A binder for this site on an IS630 family transposase from Bacteroidota faces a mixed chemical problem. Greasy leucine, isoleucine and phenylalanine side chains lie among acidic glutamates and aspartates, across strands, helices and a loop. Burying the first kind is generally rewarding, while burying the second costs energy unless polar partners replace the displaced water.

The target sequence, possibly one domain of the protein: MLQTPLCFETVNLYFQDESRFGLFTRNGKALTALGVKPICAFHQVFKSLYLFGAFSPVNGDSFLLEMPFCNADSFQLYLDEFSKQNPNEFKIIVLDNGAFHKAKALKIPDNIAFIFLPPYSPELNPAENMWARFKRSFTNKLFKTLDEVSDFIGEFTKKLTPQSIQTTCAFEYAVSGINWTK

The starting binder, a 126-residue nanobody: DVQLVESGGGLVQAGGSLRVSCAASGRDIDEYNVGWFRQAPGKEREFVAAIKSTGGTKYYADSVKGRFTISRDSAKNTVYLQMNSLKPEDTAVYYCAAVATQLGSVVSNLEVYNYWGQGTQVTVSS

The predicted pose of the binder on its target:
């Protein structure tokens, strides 16, 4: 519940999700996963990094962190850092019903509120389109180390503009939902 | 929030070695990019070394390459800076800094770091 005396200057809407980027080995060579379904996950990469991202269809604002872990503690860190970006902006974050998103120990910052998507509804999250863009940029690329994957993601991220984020995330229902930020 | 406390500074002769430590509390330091910066009297704070949270890539200022080594000890929640072949111009207060990785950030840029320790004095006598 929002019980803060803080005054917020603006309200914004974000869609949030996490995506795993890893190396997996085939015949002694490292390959970068392209968001492949679970069968490829059984060949297990030796190392992974995780991208936590929130993307606004309203103005194209975003907040992305590259994290070595993906769990409730990592999500808590993500929220605490996100809350410091434009701290007078109240952030409505739409996210899935993942277990660590609902962890009882989670302390939601004063300028953040959650709206949970219906269960099993990834098609309703525009952030999935952002991950598809990232994964597509990896097509046919080979990386030997996780640092090379990180560097590549960083370079791709520098090319994201607010307009391109708006275009990618502008689902019809999300645009209608902008009225919820009032 | 992560709190950072530096230790291990002191007086050392030129050519000597010293290790400074950055102990973290409140959060797992492995979640952060960690940088070492230093400030000599009358000078601006300058980059020394950094280590990324993912992949572990290490960065060094040209003035310390080959002499200083940054490393992590996850079990102790601590980042170290091993300083070898010390010179009088290495005399400074050494600061530890941390930031959760925002993509596109330059780890040698002091303005990207949000969490800072109080510093530890290193003095190299000639």

Every structure and outcome here is a computer prediction, and none comes from a laboratory measurement. Numbering is sequential along each chain rather than by an antibody scheme, and CDR1, CDR2 and CDR3 are the nanobody's binding loops. All mutations are in the binder. Each variant is made from and compared with the current lead, initially the starting design.

## Variant 1: D30G and L103Q

Problem: What happens when D30G in CDR1 accompanies L103Q in CDR3?

Solution: Predicted affinity falls sharply, and the variant has no reliable docked position. In the current lead, binder D30 rests against target F69, while binder L103 fills a largely nonpolar patch formed by target L51, L64, E66, I153 and T157. Glycine removes a side chain and glutamine brings a polar amide to that patch, so either could be responsible.

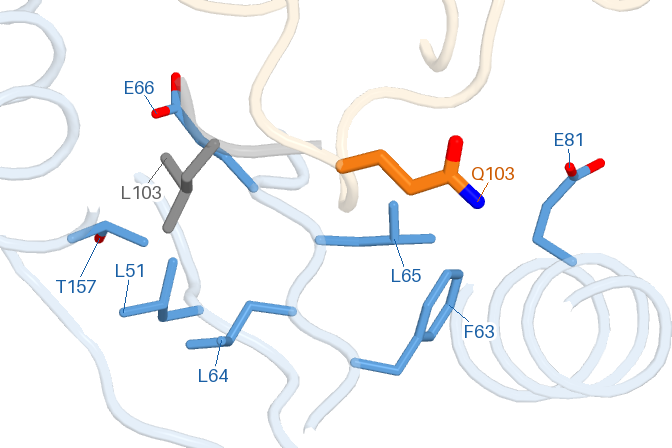
L103Q laid onto the earlier design's pose near target L51, L64 and T157, with the old side chain gray, the new one orange and target residues blue. The close-ups each come from a single predicted structure, whose polar contacts are dashed; the discussion ignores those that don't recur across predictions.

## Variant 2: T101E

Problem: How does the binder respond to T101E in CDR3?

Solution: It is predicted to bind far more weakly, with no trustworthy pose. Binder T101 lies against target E66, a strand residue, and their backbones share a hydrogen bond. A glutamate here would put negative charge beside negative charge, which plausibly disrupts that pairing.

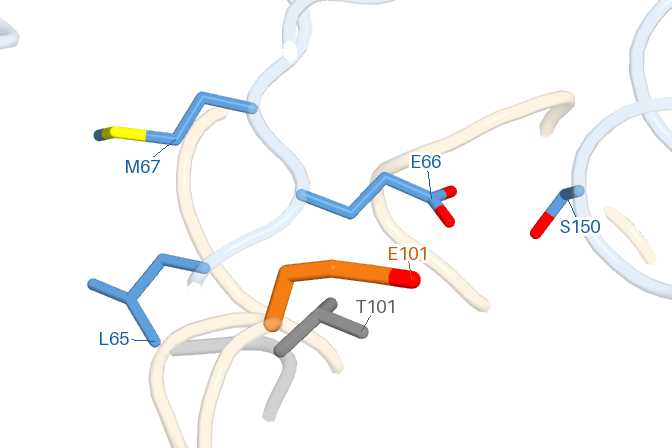
T101E laid onto the earlier design's pose, beside target L65, E66 and M67.

## Variant 3: S53A and T54V

Problem: What follows from removing neighboring CDR2 hydroxyls through S53A and T54V?

Solution: Predicted affinity rises. Binder S53 only grazes the target, whereas A53 settles against target P68. Binder V54 gives up threonine's hydrogen bond to target E66, keeps its contacts with target L49, E66, M67 and P68, and adds target L146. These mostly nonpolar surroundings probably prefer methyl groups to hydroxyls, though the credit cannot be divided. Both mutations enter the current lead.

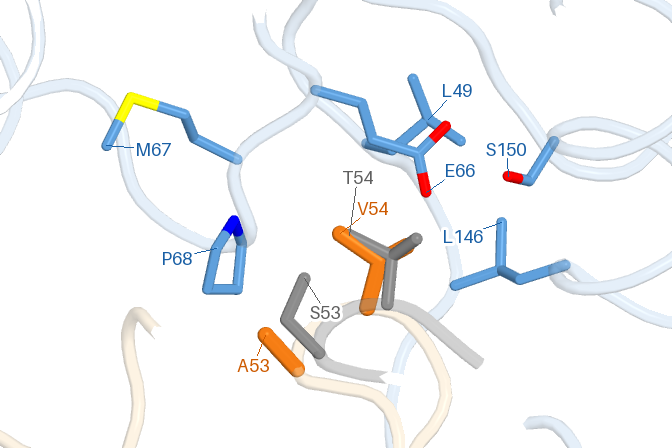
T54V and S53A among target L49, E66, M67, P68 and L146.

## Variant 4: T57S and L103V

Problem: What is the effect of shortening side chains with T57S in CDR2 and L103V in CDR3?

Solution: This variant is predicted to bind more tightly, and both mutations are carried forward. Binder S57 keeps the hydrogen bond to target D147 while shedding threonine's packing there. Binder V103 holds on to target L64, E66 and I153, and trades target L51 and G154 for T157. Valine may fit the patch more comfortably, but neither mutation is tested alone.

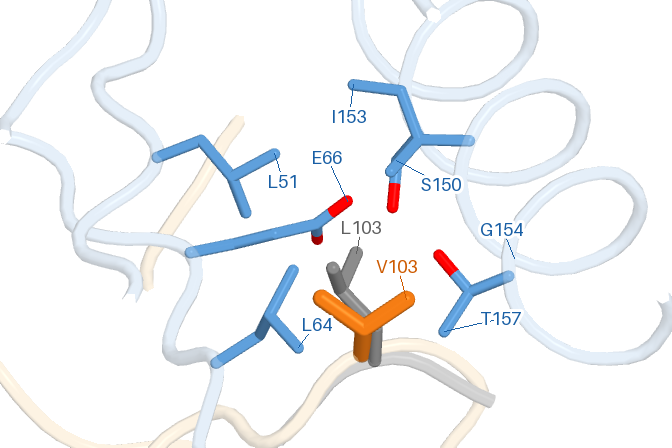
L103V with target L51, L64, E66, I153, G154 and T157.

## Variant 5: R27I

Problem: Where does R27I in CDR1 take the design?

Solution: Predicted affinity falls, so R27 stays. The binder's arginine lies along target L77 and forms a salt bridge with target D80, while isoleucine makes no lasting contact. The salt bridge from binder D1 to target K84 also disappears. Reach and positive charge both seem useful beside this helix.

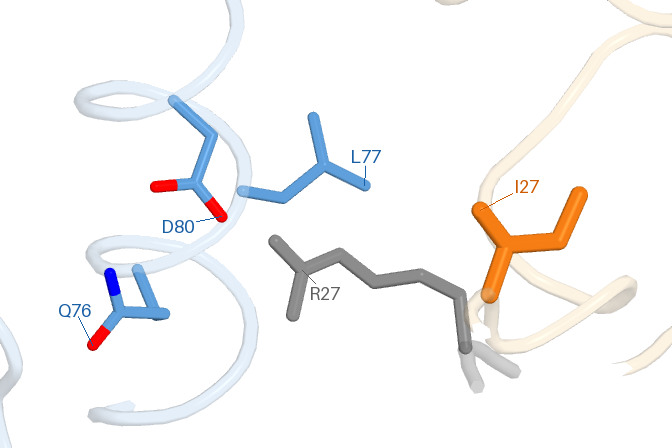
R27I near target Q76, L77 and D80.

## Variant 6: Y59W and V103L

Problem: How do the larger side chains of Y59W in CDR2 and V103L in CDR3 fare?

Solution: Weaker binding is predicted, and neither is kept. Binder position 59 hardly reaches target D147 as either tyrosine or tryptophan. Binder L103 regains target L51 but loses target L64 and T157. This agrees with a preference for valine, although tryptophan could share the blame.

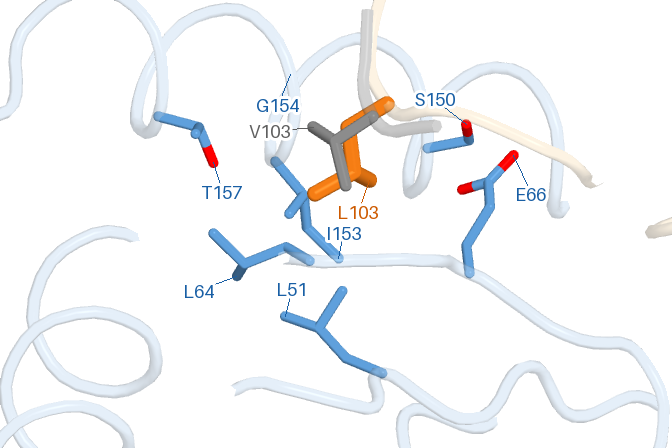
V103L amid target L51, L64, E66, I153 and T157.

## Variant 7: E31V

Problem: What does exchanging a charged CDR1 residue for a nonpolar one, E31V, do?

Solution: Predicted affinity holds about steady, and the current lead keeps E31. Binder V31 still touches target F69 and L77 but loses glutamate's contact and hydrogen bond with target S74. That bond appears dispensable, or perhaps valine's greasier surface compensates for it.

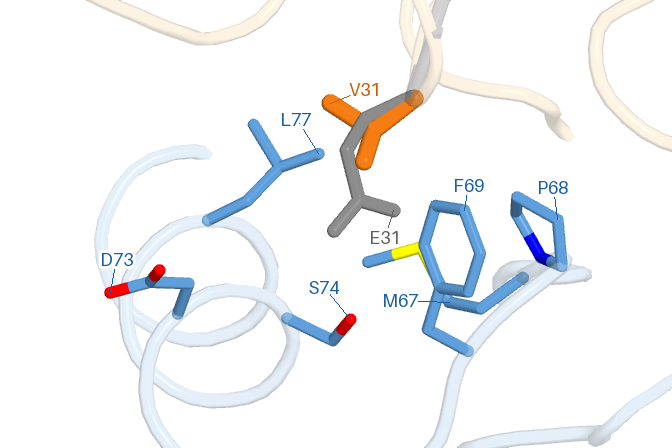
E31V beside target F69, S74 and L77.

## Variant 8: D30E and A100Q

Problem: What comes of combining D30E in CDR1 with A100Q in CDR3?

Solution: Predicted affinity falls steeply, and the pair is dropped. Binder E30 touches target F69 as aspartate does. Binder Q100 retains alanine's contacts with target L65 and E81 and adds a hydrogen bond to the latter, while binder E31 loses hold of target S74. These modest shifts do not explain so large a fall, though crowding at position 100 is one possibility.

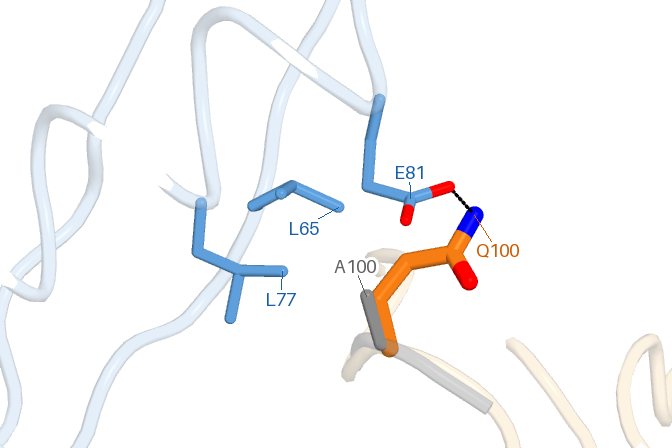
A100Q near target L65, L77 and E81.

## Variant 9: Y32R

Problem: How does introducing positive charge into CDR1 with Y32R turn out?

Solution: The variant is predicted to bind more weakly, so Y32 remains. Like tyrosine, binder R32 leans on target L77, and it adds a salt bridge to target E81, but binder D30 leaves target F69. A rigid aromatic ring may cover the leucine and support the loop better than a flexible charged chain. A new salt bridge need not be a net gain.

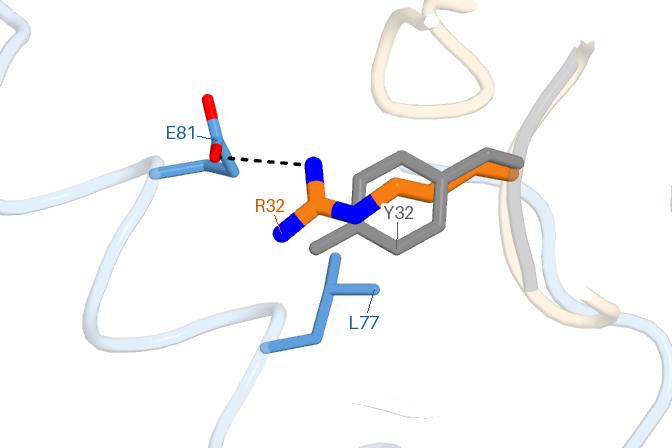
Y32R with target L77 and E81.

## Variant 10: Y32N and G55E

Problem: What results from Y32N in CDR1 together with G55E in CDR2?

Solution: A large fall in affinity is predicted, and no dependable pose emerges. Asparagine removes the binder ring that covers target L77. Glutamate replaces a binder glycine that just skims target L146, and could bring its charge near target D147. Either change might unsettle the interface.

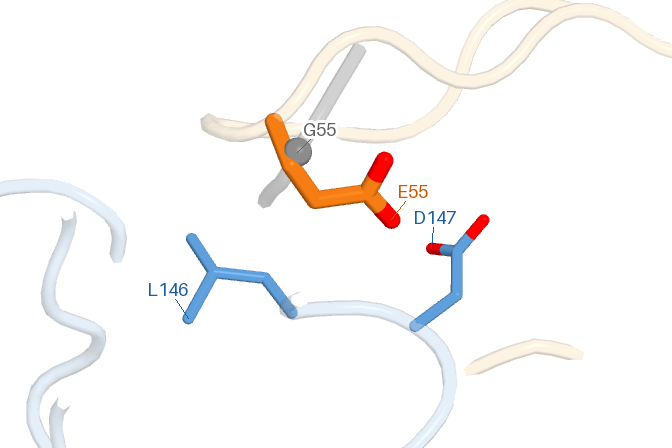
G55E laid onto the earlier design's pose, near target L146 and D147.

## Variant 11: G55M

Problem: What happens with a nonpolar substitution at the same CDR2 position, G55M?

Solution: Predicted affinity falls, and glycine is retained. Binder M55 makes real contact with target L146, but binder V54 loses target E66 and binder D30 loses target F69. Glycine may allow a loop shape that longer side chains disturb, which would also fit the result with G55E.

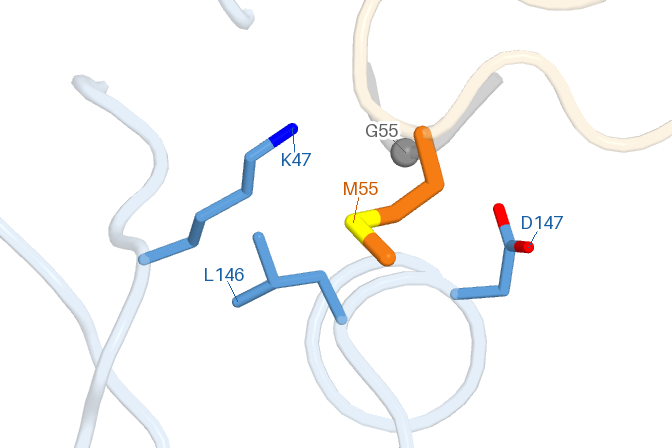
G55M near target K47, L146 and D147.

## Variant 12: Y32D and Y115H

Problem: How does the design respond to Y32D in CDR1 plus Y115H in CDR3?

Solution: It is predicted to bind much more weakly and cannot be placed with confidence. Aspartate swaps the binder's cover over target L77 for a negative charge near an acidic helix. The shorter histidine may miss the hydrogen bonds that binder Y115 makes to target E81 and K84. Their separate effects are unknown.

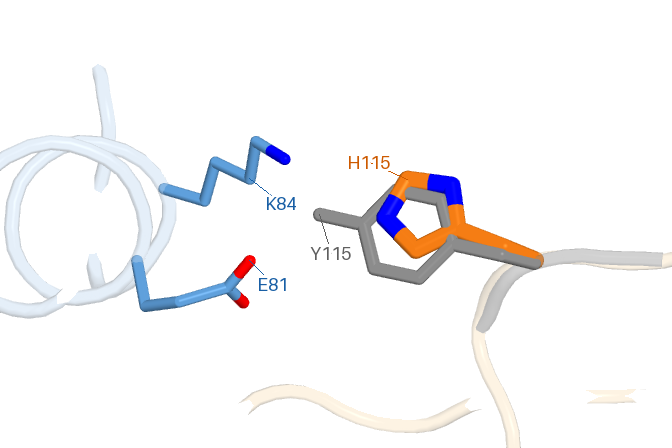
Y115H laid onto the earlier design's pose, beside target E81 and K84.

## Variant 13: T101Y and V103S

Problem: What do the CDR3 mutations T101Y and V103S do together?

Solution: Predicted affinity falls, and both are discarded. Binder Y101 preserves the backbone pairing with target E66 but lacks the extra hydrogen bond that T101 makes to that backbone in the current lead. Binder S103 hydrogen-bonds to target E66 and still touches T157, yet leaves target L64 and I153. Lost nonpolar contact is a likely cost, though tyrosine's bulk may contribute.

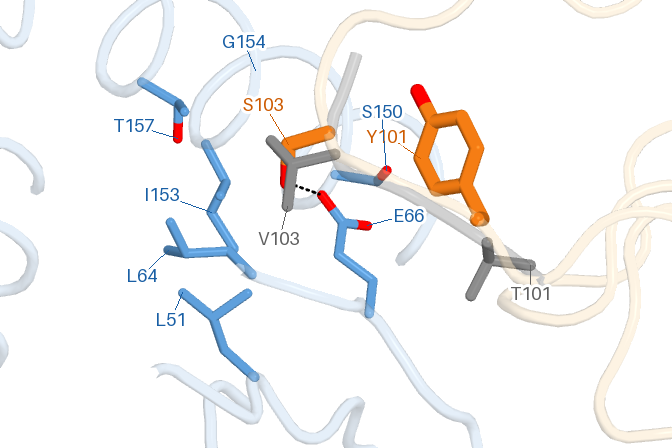
V103S and T101Y, shown with target L64, E66, I153 and T157.

## Variant 14: T101G

Problem: What if a CDR3 side chain is removed altogether by T101G?

Solution: Predicted affinity rises, and G101 joins the current lead. The backbone hydrogen bond with target E66 survives, although threonine's packing and extra hydrogen bond are gone. The binder's backbone seems to be what matters here, and glycine may let it meet the target strand with less strain.

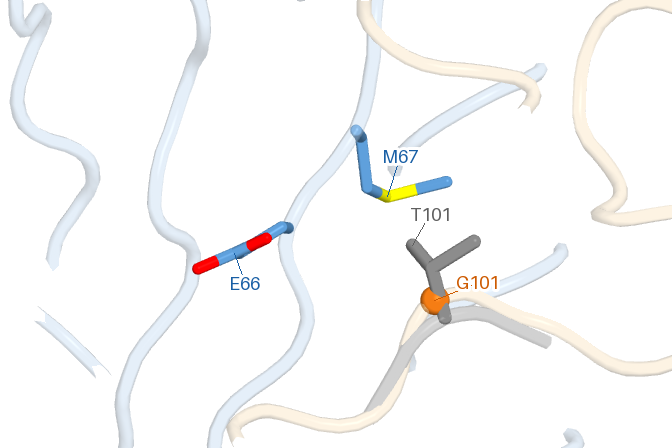
T101G beside target E66 and M67.

## Variant 15: S57P

Problem: What is the consequence of S57P in CDR2?

Solution: Predicted affinity is essentially unchanged, so serine stays. Binder P57 replaces the hydrogen bond to target D147 with simple packing, and binder R27 gains packing against target D80. The serine's bond appears replaceable, perhaps because water competes well for that carboxylate.

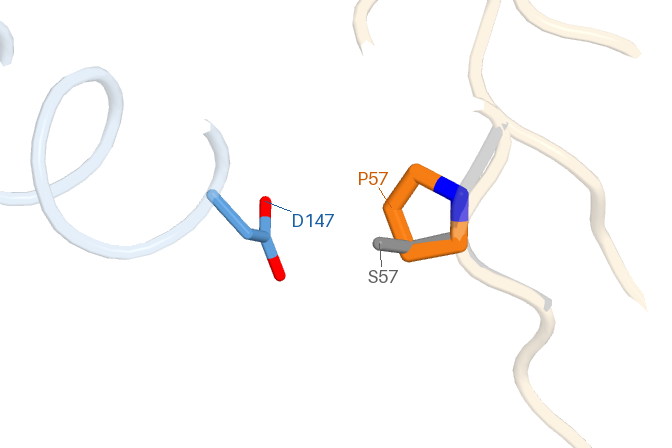
S57P next to target D147.

## Variant 16: R27H and G101D

Problem: How do R27H in CDR1 and G101D in CDR3 perform as a pair?

Solution: Binding is predicted to be far weaker, without a credible pose. Histidine, shorter and mostly neutral, is a poor substitute for the binder's arginine opposite target D80. Aspartate places an acid beside target E66, echoing T101E. Both are plausible causes, and this variant cannot separate them.

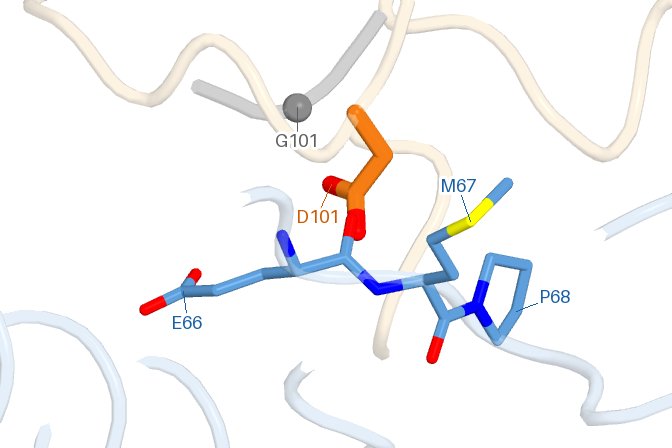
G101D laid onto the earlier design's pose, near target E66, M67 and P68.

## Variant 17: R27K and G104Q

Problem: What happens when R27K in CDR1 is paired with G104Q in CDR3?

Solution: Predicted affinity stays about level, and neither is adopted. Binder K27 reproduces arginine's contact with target L77 and salt bridge to target D80. Binder G104 scarcely meets the target, whereas Q104 hydrogen-bonds to the backbone of target G154 and touches it and target K158. The added contacts bring no evident net benefit.

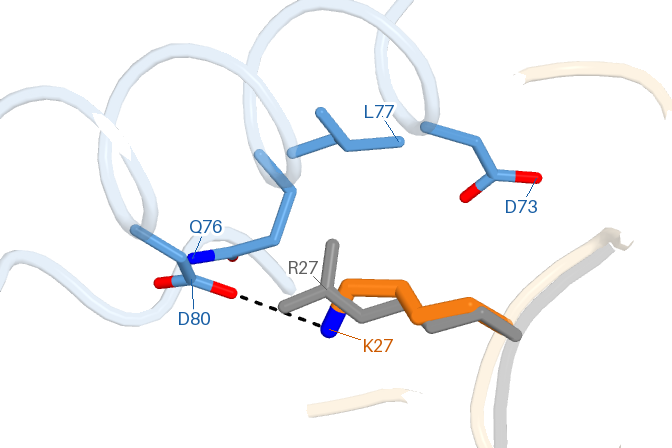
R27K near target Q76, L77 and D80.

## Variant 18: Y59F

Problem: What does removing a CDR2 hydroxyl with Y59F change?

Solution: Predicted affinity hardly moves, and tyrosine is kept. In the current lead, binder Y59 hydrogen-bonds to target D147, which F59 only brushes. As with S57P, losing one bond to this aspartate seems to cost little.

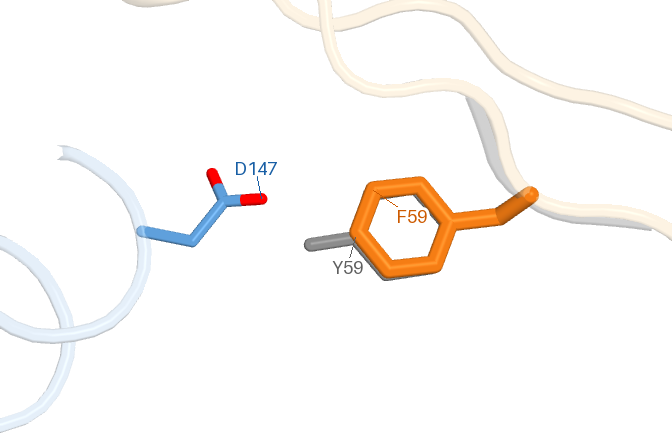
Y59F beside target D147.

## What the predictions favor

The best design overall is variant 14, carrying S53A, T54V, T57S, T101G and L103V. It has a confidently modelled interface and is predicted to bind far more tightly than the starting design.

Its sequence: DVQLVESGGGLVQAGGSLRVSCAASGRDIDEYNVGWFRQAPGKEREFVAAIKAVGGSKYYADSVKGRFTISRDSAKNTVYLQMNSLKPEDTAVYYCAAVAGQVGSVVSNLEVYNYWGQGTQVTVSS

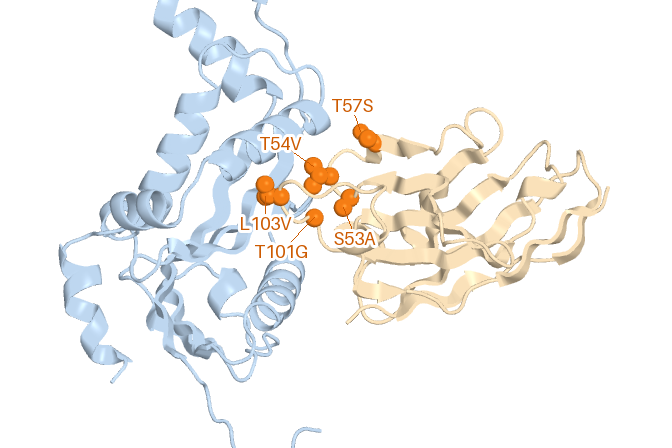
The whole final complex, with the target pale blue, the binder pale orange and side chains that differ from the start as orange spheres.

The predictions favor compact, nonpolar residues around target E66. Binder G101 pairs with that residue's backbone, V103 covers target L64 and I153, and A53 and V54 fit the surface around target P68. Support for these last three comes from paired mutations.

Along the target helix bearing L77, they favor a long, positive side chain at binder position 27 to meet target D80, and tyrosine at 32 to cover the leucine. Binder Y115, bonded to target E81 and K84, and the small A100 are sensible to keep, though neither is changed alone. Binder positions 31, 57 and 59 each tolerate losing a hydrogen bond.

The predictions argue against acids at binder position 101 and long side chains at 55, and less directly against polar residues at 103. They also discourage adding a salt bridge or hydrogen bond at the expense of nonpolar fit.